User: The target is a YhcH/YjgK/YiaL family protein from the Terrabacteria group.

Target sequence: MIINKLSNAEQYYGISQRIEAGLKYLKNTDLEKLEIGKYEIDGKNIIAVVSEYETKDIEKGKWEAHKKHIDIQFVVSGKEKIGYAYINEMKESSEYDEEKDVVFLKGEGDMLLVNEGTFAIFAPEDVHMPTINAGNRNHVKKVVVKILV

Starting minibinder: MTLQERFLQMTPEEKERYFGQHVRFYKQMLDDMSDVSDEAYRKYDEFARIQAEYAAVVKAGGEPSPELEARYDAAYAVFLEEQQAVLDDYLR

Backbone model:
């Protein structure tokens, strides 16, 4: 798992060409003006999903992981907490859904504050619980870049 | 401030753009997902109808009537609840 400010994204370009492309998309796009929706950066290999929502109580959160995708989750405006845990410290609580590329887990993890201008990278071994209240309920604009592994 | 409170402060033009893009994305999410119920598509149809009625007035340079404004605001409130559930599933 990686968490940093978008202004520092260049230090992570060397991980892979697809991560570099995803981070450059975030850096070079006027995300505040970009309409909500799905955007193909590189066909289905790299997709950006732009959304807006209110954050939720932790009791409504679900621990999840993806086997076929890396997530770059970027907060355009607002703030949220994202839970993080290493997959070996968690127990699967659902069957893997191949169509949605998701499995749900149970266990304990750490809650990370993700402010405006911050991205987090979740690999398949990174269990996460996104969209959680950071104190009060917040309005958030987010971009999730989904990268096929 | 809640999403509903922010919406109520928008001009008719801002409301039309904002809710319109959300209704379009809601449809895209339903189309991309499997096992979507007929009820979800019927709710989309309801949102799309009120969106089209509101857009027709705004794009013609008119002012929505108080009755149309009230219906549009109420539709957005219902939409927030419906959209949140679909969005959580779609972003996974």
């Amino acid at each position: 798992m990686i968490i940093n400010k978008l202004s520092n994204a260049e230090q992570y370009y060397g991980i892979s060409q697809r991560i570099e492309a995803g981070l450059k998309y975030l850096k070079n796009t006027d995300l505040e003006k970009l309409e909500i929706g799905k955007y193909e950066i590189d066909g289905k290999n790299i997709i950006a999903v732009v959304s807006e929502y209110e954050t939720k109580d932790i009791e409504k959160g679900k621990w999840e992981a993806h086997k076929k995708h890396i997530d770059i989750q970027f907060v355009v405006s607002g703030k949220e907490k994202i839970g993080y845990a290493y997959i070996n410290e968690m127990k699967e609580s659902s069957e893997y859904d191949e169509e949605k590329d998701v499995v749900f887990l149970k266990g304990e993890g750490d809650m990370l504050l993700v402010n405006e201008g911050t991205f987090a990278i979740f690999a398949p071994e990174d269990v996460h619980m996104p969209t959680i209240n950071a104190g009060n309920r917040n309005h958030v604009k987010k971009v999730v870049v989904k990268i096929l592994v | 401030m809640t999403l509903q409170e922010r919406f109520l402060q928008m001009t008719p033009e801002e409301k039309e753009r904002y809710f319109g893009q959300h209704v379009r994305f809601y449809k895209q999410m339903l189309d991309d997902m499997s096992d979507v119920s007929d009820e979800a598509y019927r709710k989309y149809d309801e949102f799309a109808r009120i969106q089209a009625e509101y857009a027709a007035v705004v794009k013609a340079g008119g002012e929505p009537s108080p009755e149309l404004e009230a219906r549009y605001d109420a539709a957005y409130a219902v939409f927030l609840e419906e959209q949140q559930a679909v969005l959580d599933d779609y972003l996974r």

Every structure and binding outcome here is computed, not measured.

What happens in the first step, with R6H in the binder's first helix?

Advisor: It ranks about level with the start, which remains the running best. R6 lies against the target's H139 and hydrogen-bonds to it, while the shorter histidine makes no lasting contact. That interaction appears dispensable.

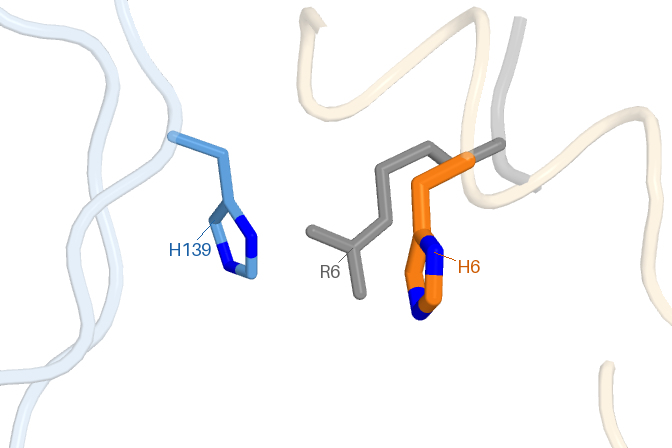
R6H beside target H139, with the old side chain in gray, the new one in orange and target residues in blue. In every panel, a dashed line is a polar contact in that particular model; a bond that most other predictions lack is treated as absent in the text.

User: What about R6M/L91F?

Advisor: The pair ranks far lower, and no reliable binding pose emerges. Methionine cannot reproduce R6's hydrogen bond, and phenylalanine adds bulk where L91, in helix 4, meets target V49. Since R6H is tolerated, crowding at 91 is plausible but unconfirmed.

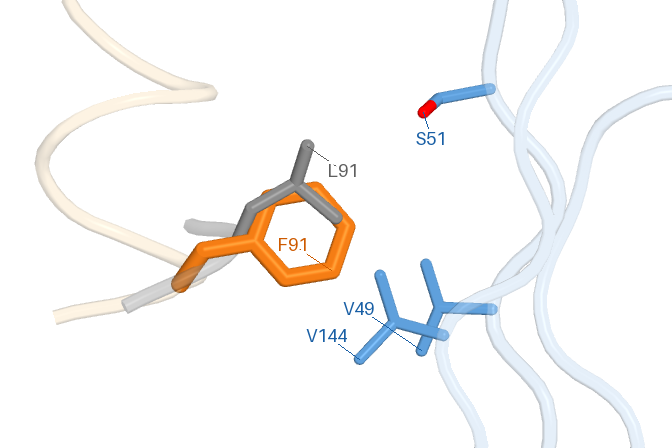
L91F with target V49, S51 and V144.

User: And D89E, in helix 4?

Advisor: The ranking hardly moves, so it is not kept. Either acid rests against target K100 and forms a salt bridge with it. Binder D35 also pairs with K100 now, without evident benefit.

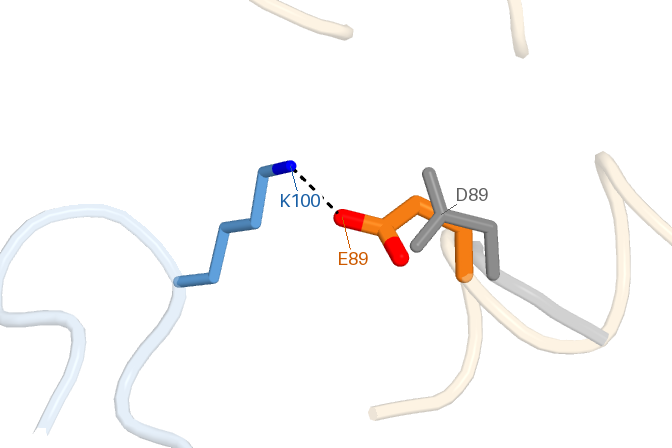
D89E with target K100.

User: How does R92S, at the binder's C-terminus, fare?

Advisor: It ranks higher and becomes the running best. R92 forms a salt bridge with target E64 and touches V102 and F104, but also sits near the positive K56 and K62. Serine keeps only the F104 contact, and binder D89 gains a backbone hydrogen bond to K100. Relief from charge repulsion may outweigh the lost bridge.

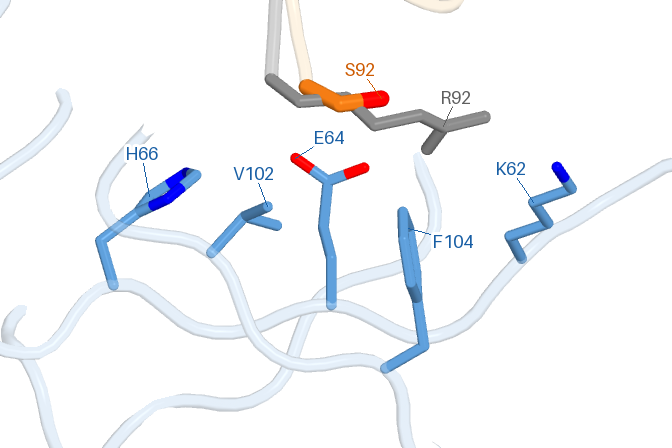
R92S with target K62, E64, H66, V102 and F104.

User: With S92 in place, what does Y18R do in helix 2?

Advisor: The design ranks lower. Y18 leans on target E52 and hydrogen-bonds to it, whereas arginine makes a salt bridge. Hydrogen bonds from binder Q21 to target I36 and binder D89 to target K100 disappear, so the new charge pair may come at the expense of fit elsewhere.

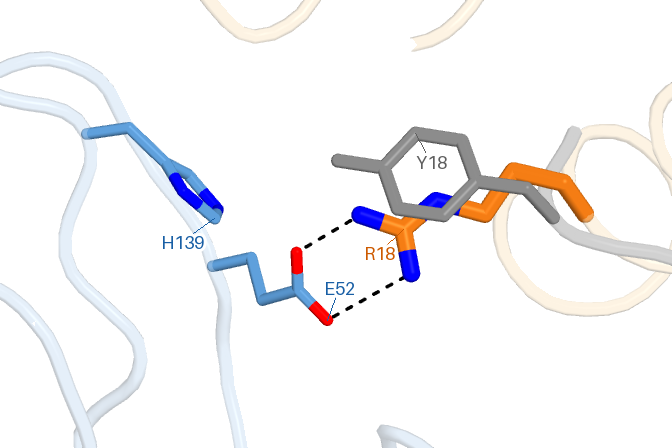
Y18R with target E52 and H139.

User: Suppose helix 2 takes F25L/D32N.

Advisor: That ranks far lower. F25 covers target I36 and G37, while leucine reaches only I36. Neutral asparagine gives up D32's salt bridge to target K38. The binder shifts, and although its Q84 gains contact with K56, its Q21, R24 and Q28 lose polar links to the target's E35–K38 stretch. Either mutation could be responsible.

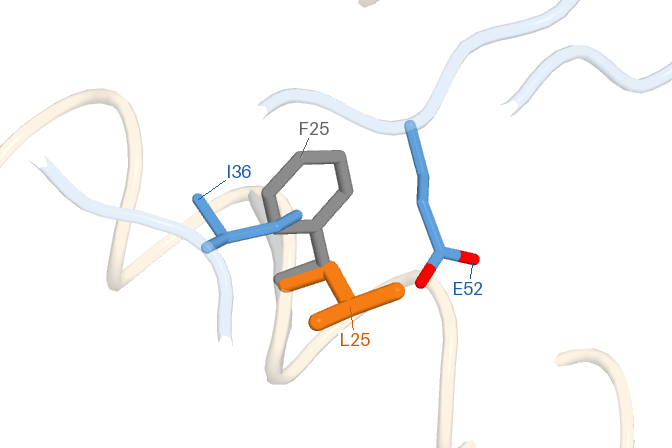
F25L with target I36 and E52, the old binder overlaid on the new pose.

User: What comes of A52E/S92R?

Advisor: A large drop in rank. Binder position 52, in helix 3, has no persistent target contact with either residue. R92 recovers target E64 and V102 and adds a backbone hydrogen bond to K146, but again approaches K62, and binder D89 loses its backbone bond to K100. Repulsion may contribute, though the contacts cannot reveal A52E's share.

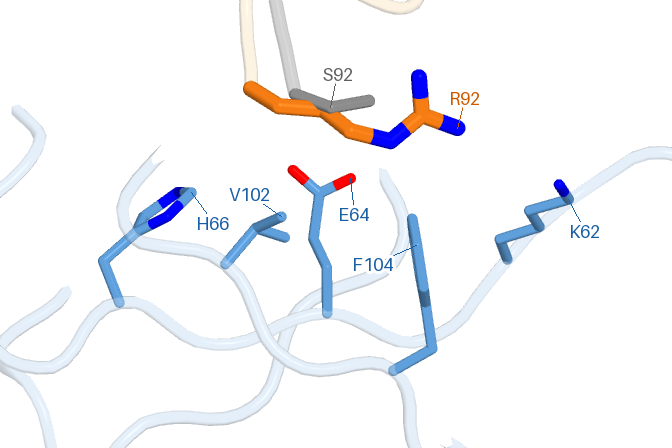
S92R with target K62, E64, H66, V102 and F104.

User: And R6K/L87R?

Advisor: This one ranks lower. Lysine only grazes target H139, losing the hydrogen bond. In helix 4, L87 sits against target S51 and Y53, while arginine retains just Y53. Given the tolerance for R6H, a charge on this strand surface is the likelier problem, but it is not tested alone.

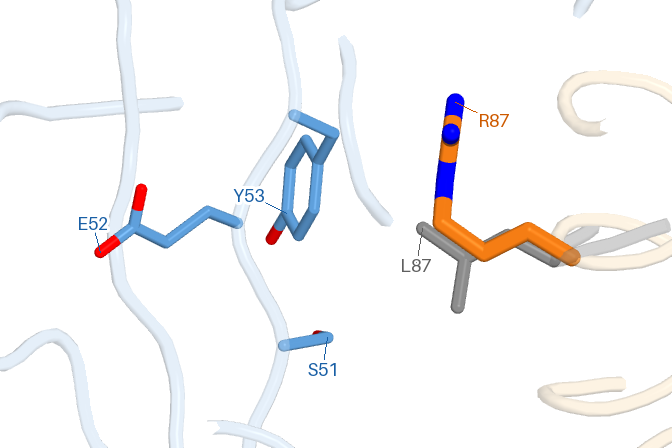
L87R with target S51, E52 and Y53.

User: Does T2N, near the N-terminus, change anything?

Advisor: The rank is essentially unchanged, and T2 stays. Threonine rests on target E54 and asparagine merely brushes it, suggesting that this contact contributes little.

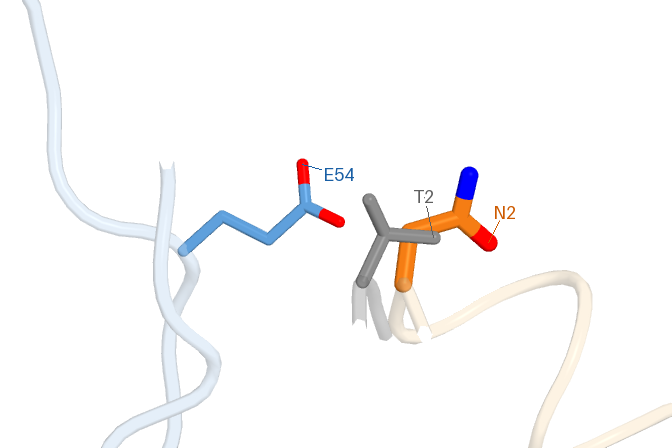
T2N with target E54.

User: How about Q21K in helix 2?

Advisor: It ranks far lower. Q21 nestles against target E35 and I36 and hydrogen-bonds to the I36 backbone. Lysine abandons I36 for a salt bridge with E35, while binder R24 loses its own bridge to that acid. Binder Q28 and D89 also lose hydrogen bonds. Lysine seems to compete with R24 and unsettle the surrounding network.

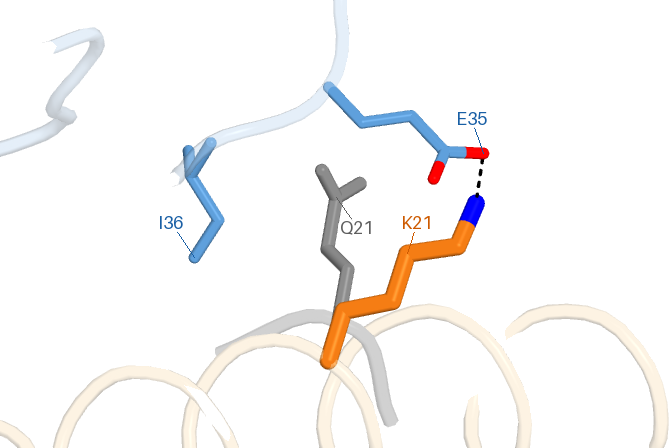
Q21K with target E35 and I36.

User: Where does M1Y/Q84Y land?

Advisor: Lower than the running best. Residue 1 stays peripheral, skimming target H139 and, as tyrosine, E54 too. In helix 4, Y84 lies against target Y53 and E54, which Q84 scarcely reaches, but binder D89 loses its backbone bond to K100. The contacts offer no clear explanation for the decline.

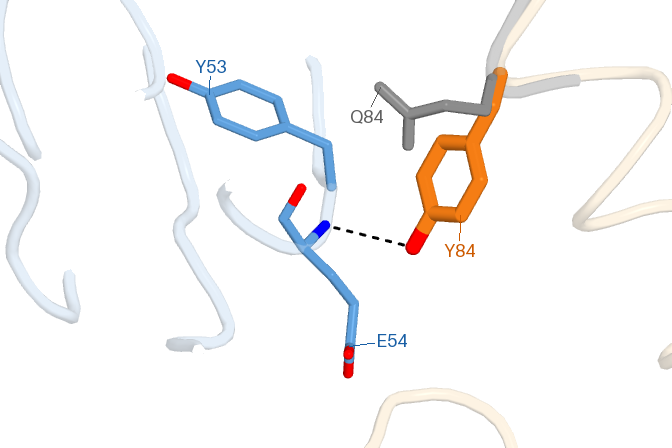
Q84Y with target Y53 and E54.

User: What about L3S/L87I?

Advisor: The two designs rank about equally, so neither mutation is kept. In helix 1, serine loses L3's contact with target Y53, but keeps the backbone bond to E54 and adds a hydrogen bond to H139. I87 holds Y53 but loses S51. Binder Q83 and Q84 gain hydrogen bonds to the target backbone as Q28 loses one. Polar gains may offset the reduced packing.

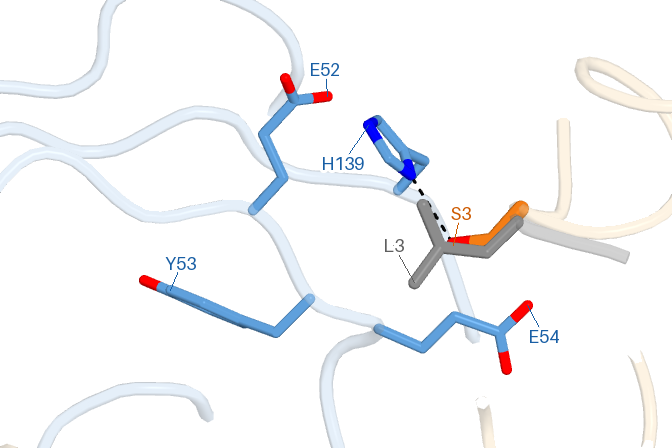
L3S with target E52, Y53, E54 and H139.

User: And Y76F/Q84R, both in helix 4?

Advisor: The pair ranks higher, making it the running best. Neither residue at 76 engages the target steadily. R84 goes beyond glutamine's faint contacts, hydrogen-bonding to the backbone of target E54 and lying along K56, though binder L87 lets go of S51. Arginine's reach may explain the gain, but Y76F could act through the binder's fold.

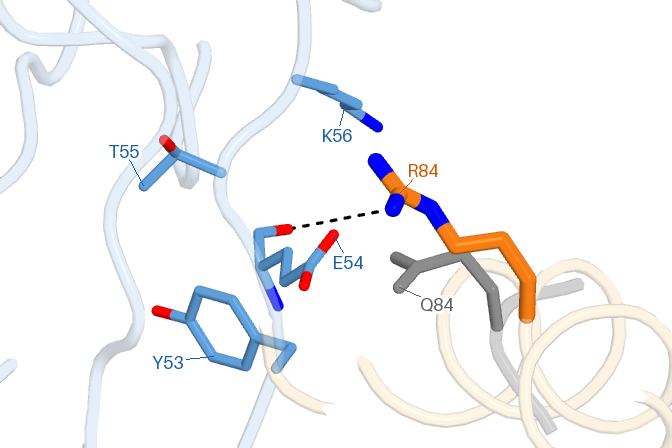
Q84R with target Y53, E54, T55 and K56.

User: What if that design takes R84Q/S92R?

Advisor: It ranks lower. Q84 loses the bond to target E54, and R92 regains E64 and V102 at the price of nearing K62. Binder Q83 and L87 pick up contacts, while Q28 loses its bond to K38. Y76F is the only remaining difference from the start, and it does not sustain the rank by itself.

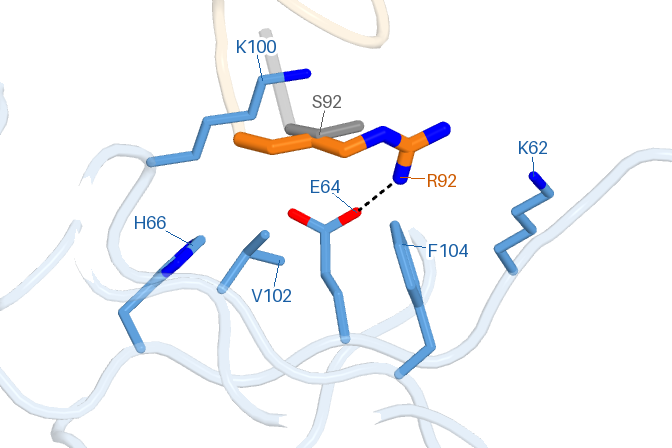
S92R with target K62, E64, H66, K100, V102 and F104.

User: How does Y18A/D32P turn out?

Advisor: It ranks far lower, with no dependable docked arrangement. Alanine removes the group that hydrogen-bonds to target E52. Proline removes the charge that pairs with target K38 and may distort helix 2. Their effects cannot be separated here.

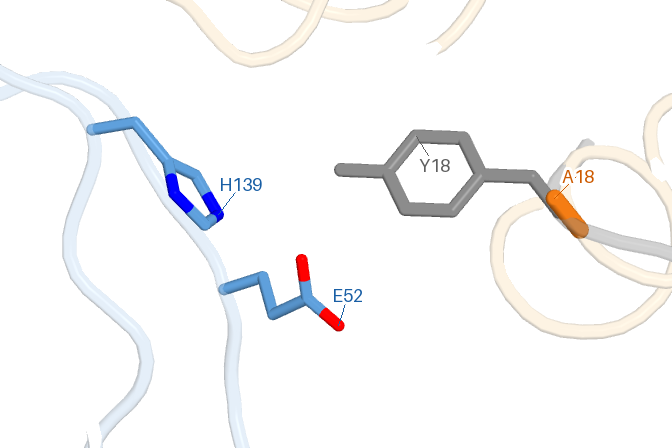
Y18A with target E52 and H139.

User: And L3I/Y18S?

Advisor: This ranks higher and takes over as the running best. I3 preserves leucine's contacts with target Y53, E54 and H139, including the backbone bond, while S18 leaves E52 free. Binder L91 gains S51, but Q21 loses its bond to I36, R84 its packing against K56, and L87 its hold on Y53. These changes don't explain the gain, though Y18 is evidently not essential.

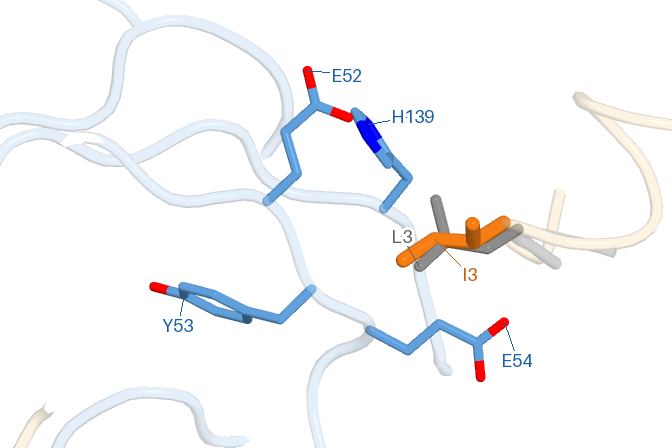
L3I with target E52, Y53, E54 and H139.

User: What does R84Q/S92R do in this background?

Advisor: The design ranks far lower. Q84 forfeits the bond to target E54, though it removes a positive charge near K56. R92 again bridges to E64 while sitting near K62. Binder L91 loses S51 and Y53 to L87, and F25 gains V49. The lost bond and renewed repulsion at 92 may both matter.

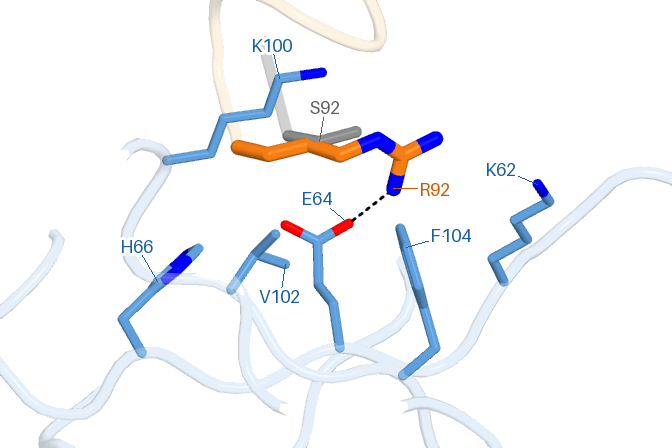
S92R with target K62, E64, H66, K100, V102 and F104.

User: Which design is best overall?

Advisor: The one carrying L3I/Y18S/Y76F/Q84R/R92S. It ranks far higher than the start, and its interface is predicted with confidence.

Final sequence: MTIQERFLQMTPEEKERSFGQHVRFYKQMLDDMSDVSDEAYRKYDEFARIQAEYAAVVKAGGEPSPELEARYDAAFAVFLEEQRAVLDDYLS

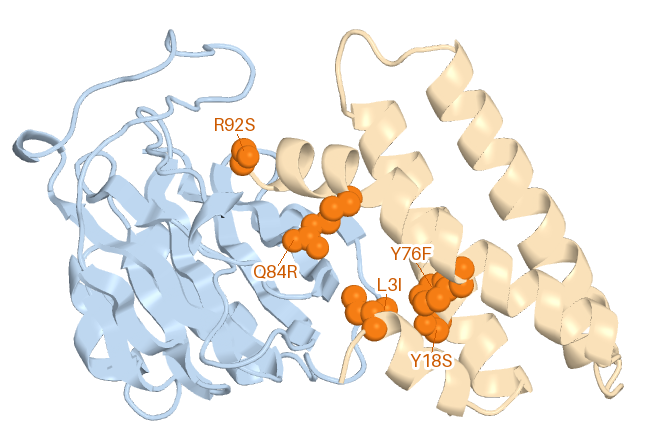
The final complex, with the target in pale blue, the binder in pale orange and side chains that differ from the start as orange spheres.

User: So what does this target want from a binder?

Advisor: The predictions favor a helix 2 matched to the target's E35–K38 stretch: neutral Q21 against E35 and I36, positive R24 paired with E35, aromatic F25 over I36 and G37, and Q28 and acidic D32 at K38. The support for F25 and D32 comes only from paired mutations.

Around target S51–E54 and H139, they favor aliphatic I3 and L91, with R84 reaching the E54 backbone. Target K100 suits either acid at binder position 89, and a small, neutral residue at 92 suits the site beside F104. Binder positions 2 and 6 allow some variation, and serine serves at 18 alongside I3.

The mutations to avoid are Q21K, Y18R and a return to R92, each of which makes a salt bridge yet appears in lower-ranking designs. With less certainty, the predictions also disfavor charge at 87, aromatic bulk at 84 or 91, and proline at 32.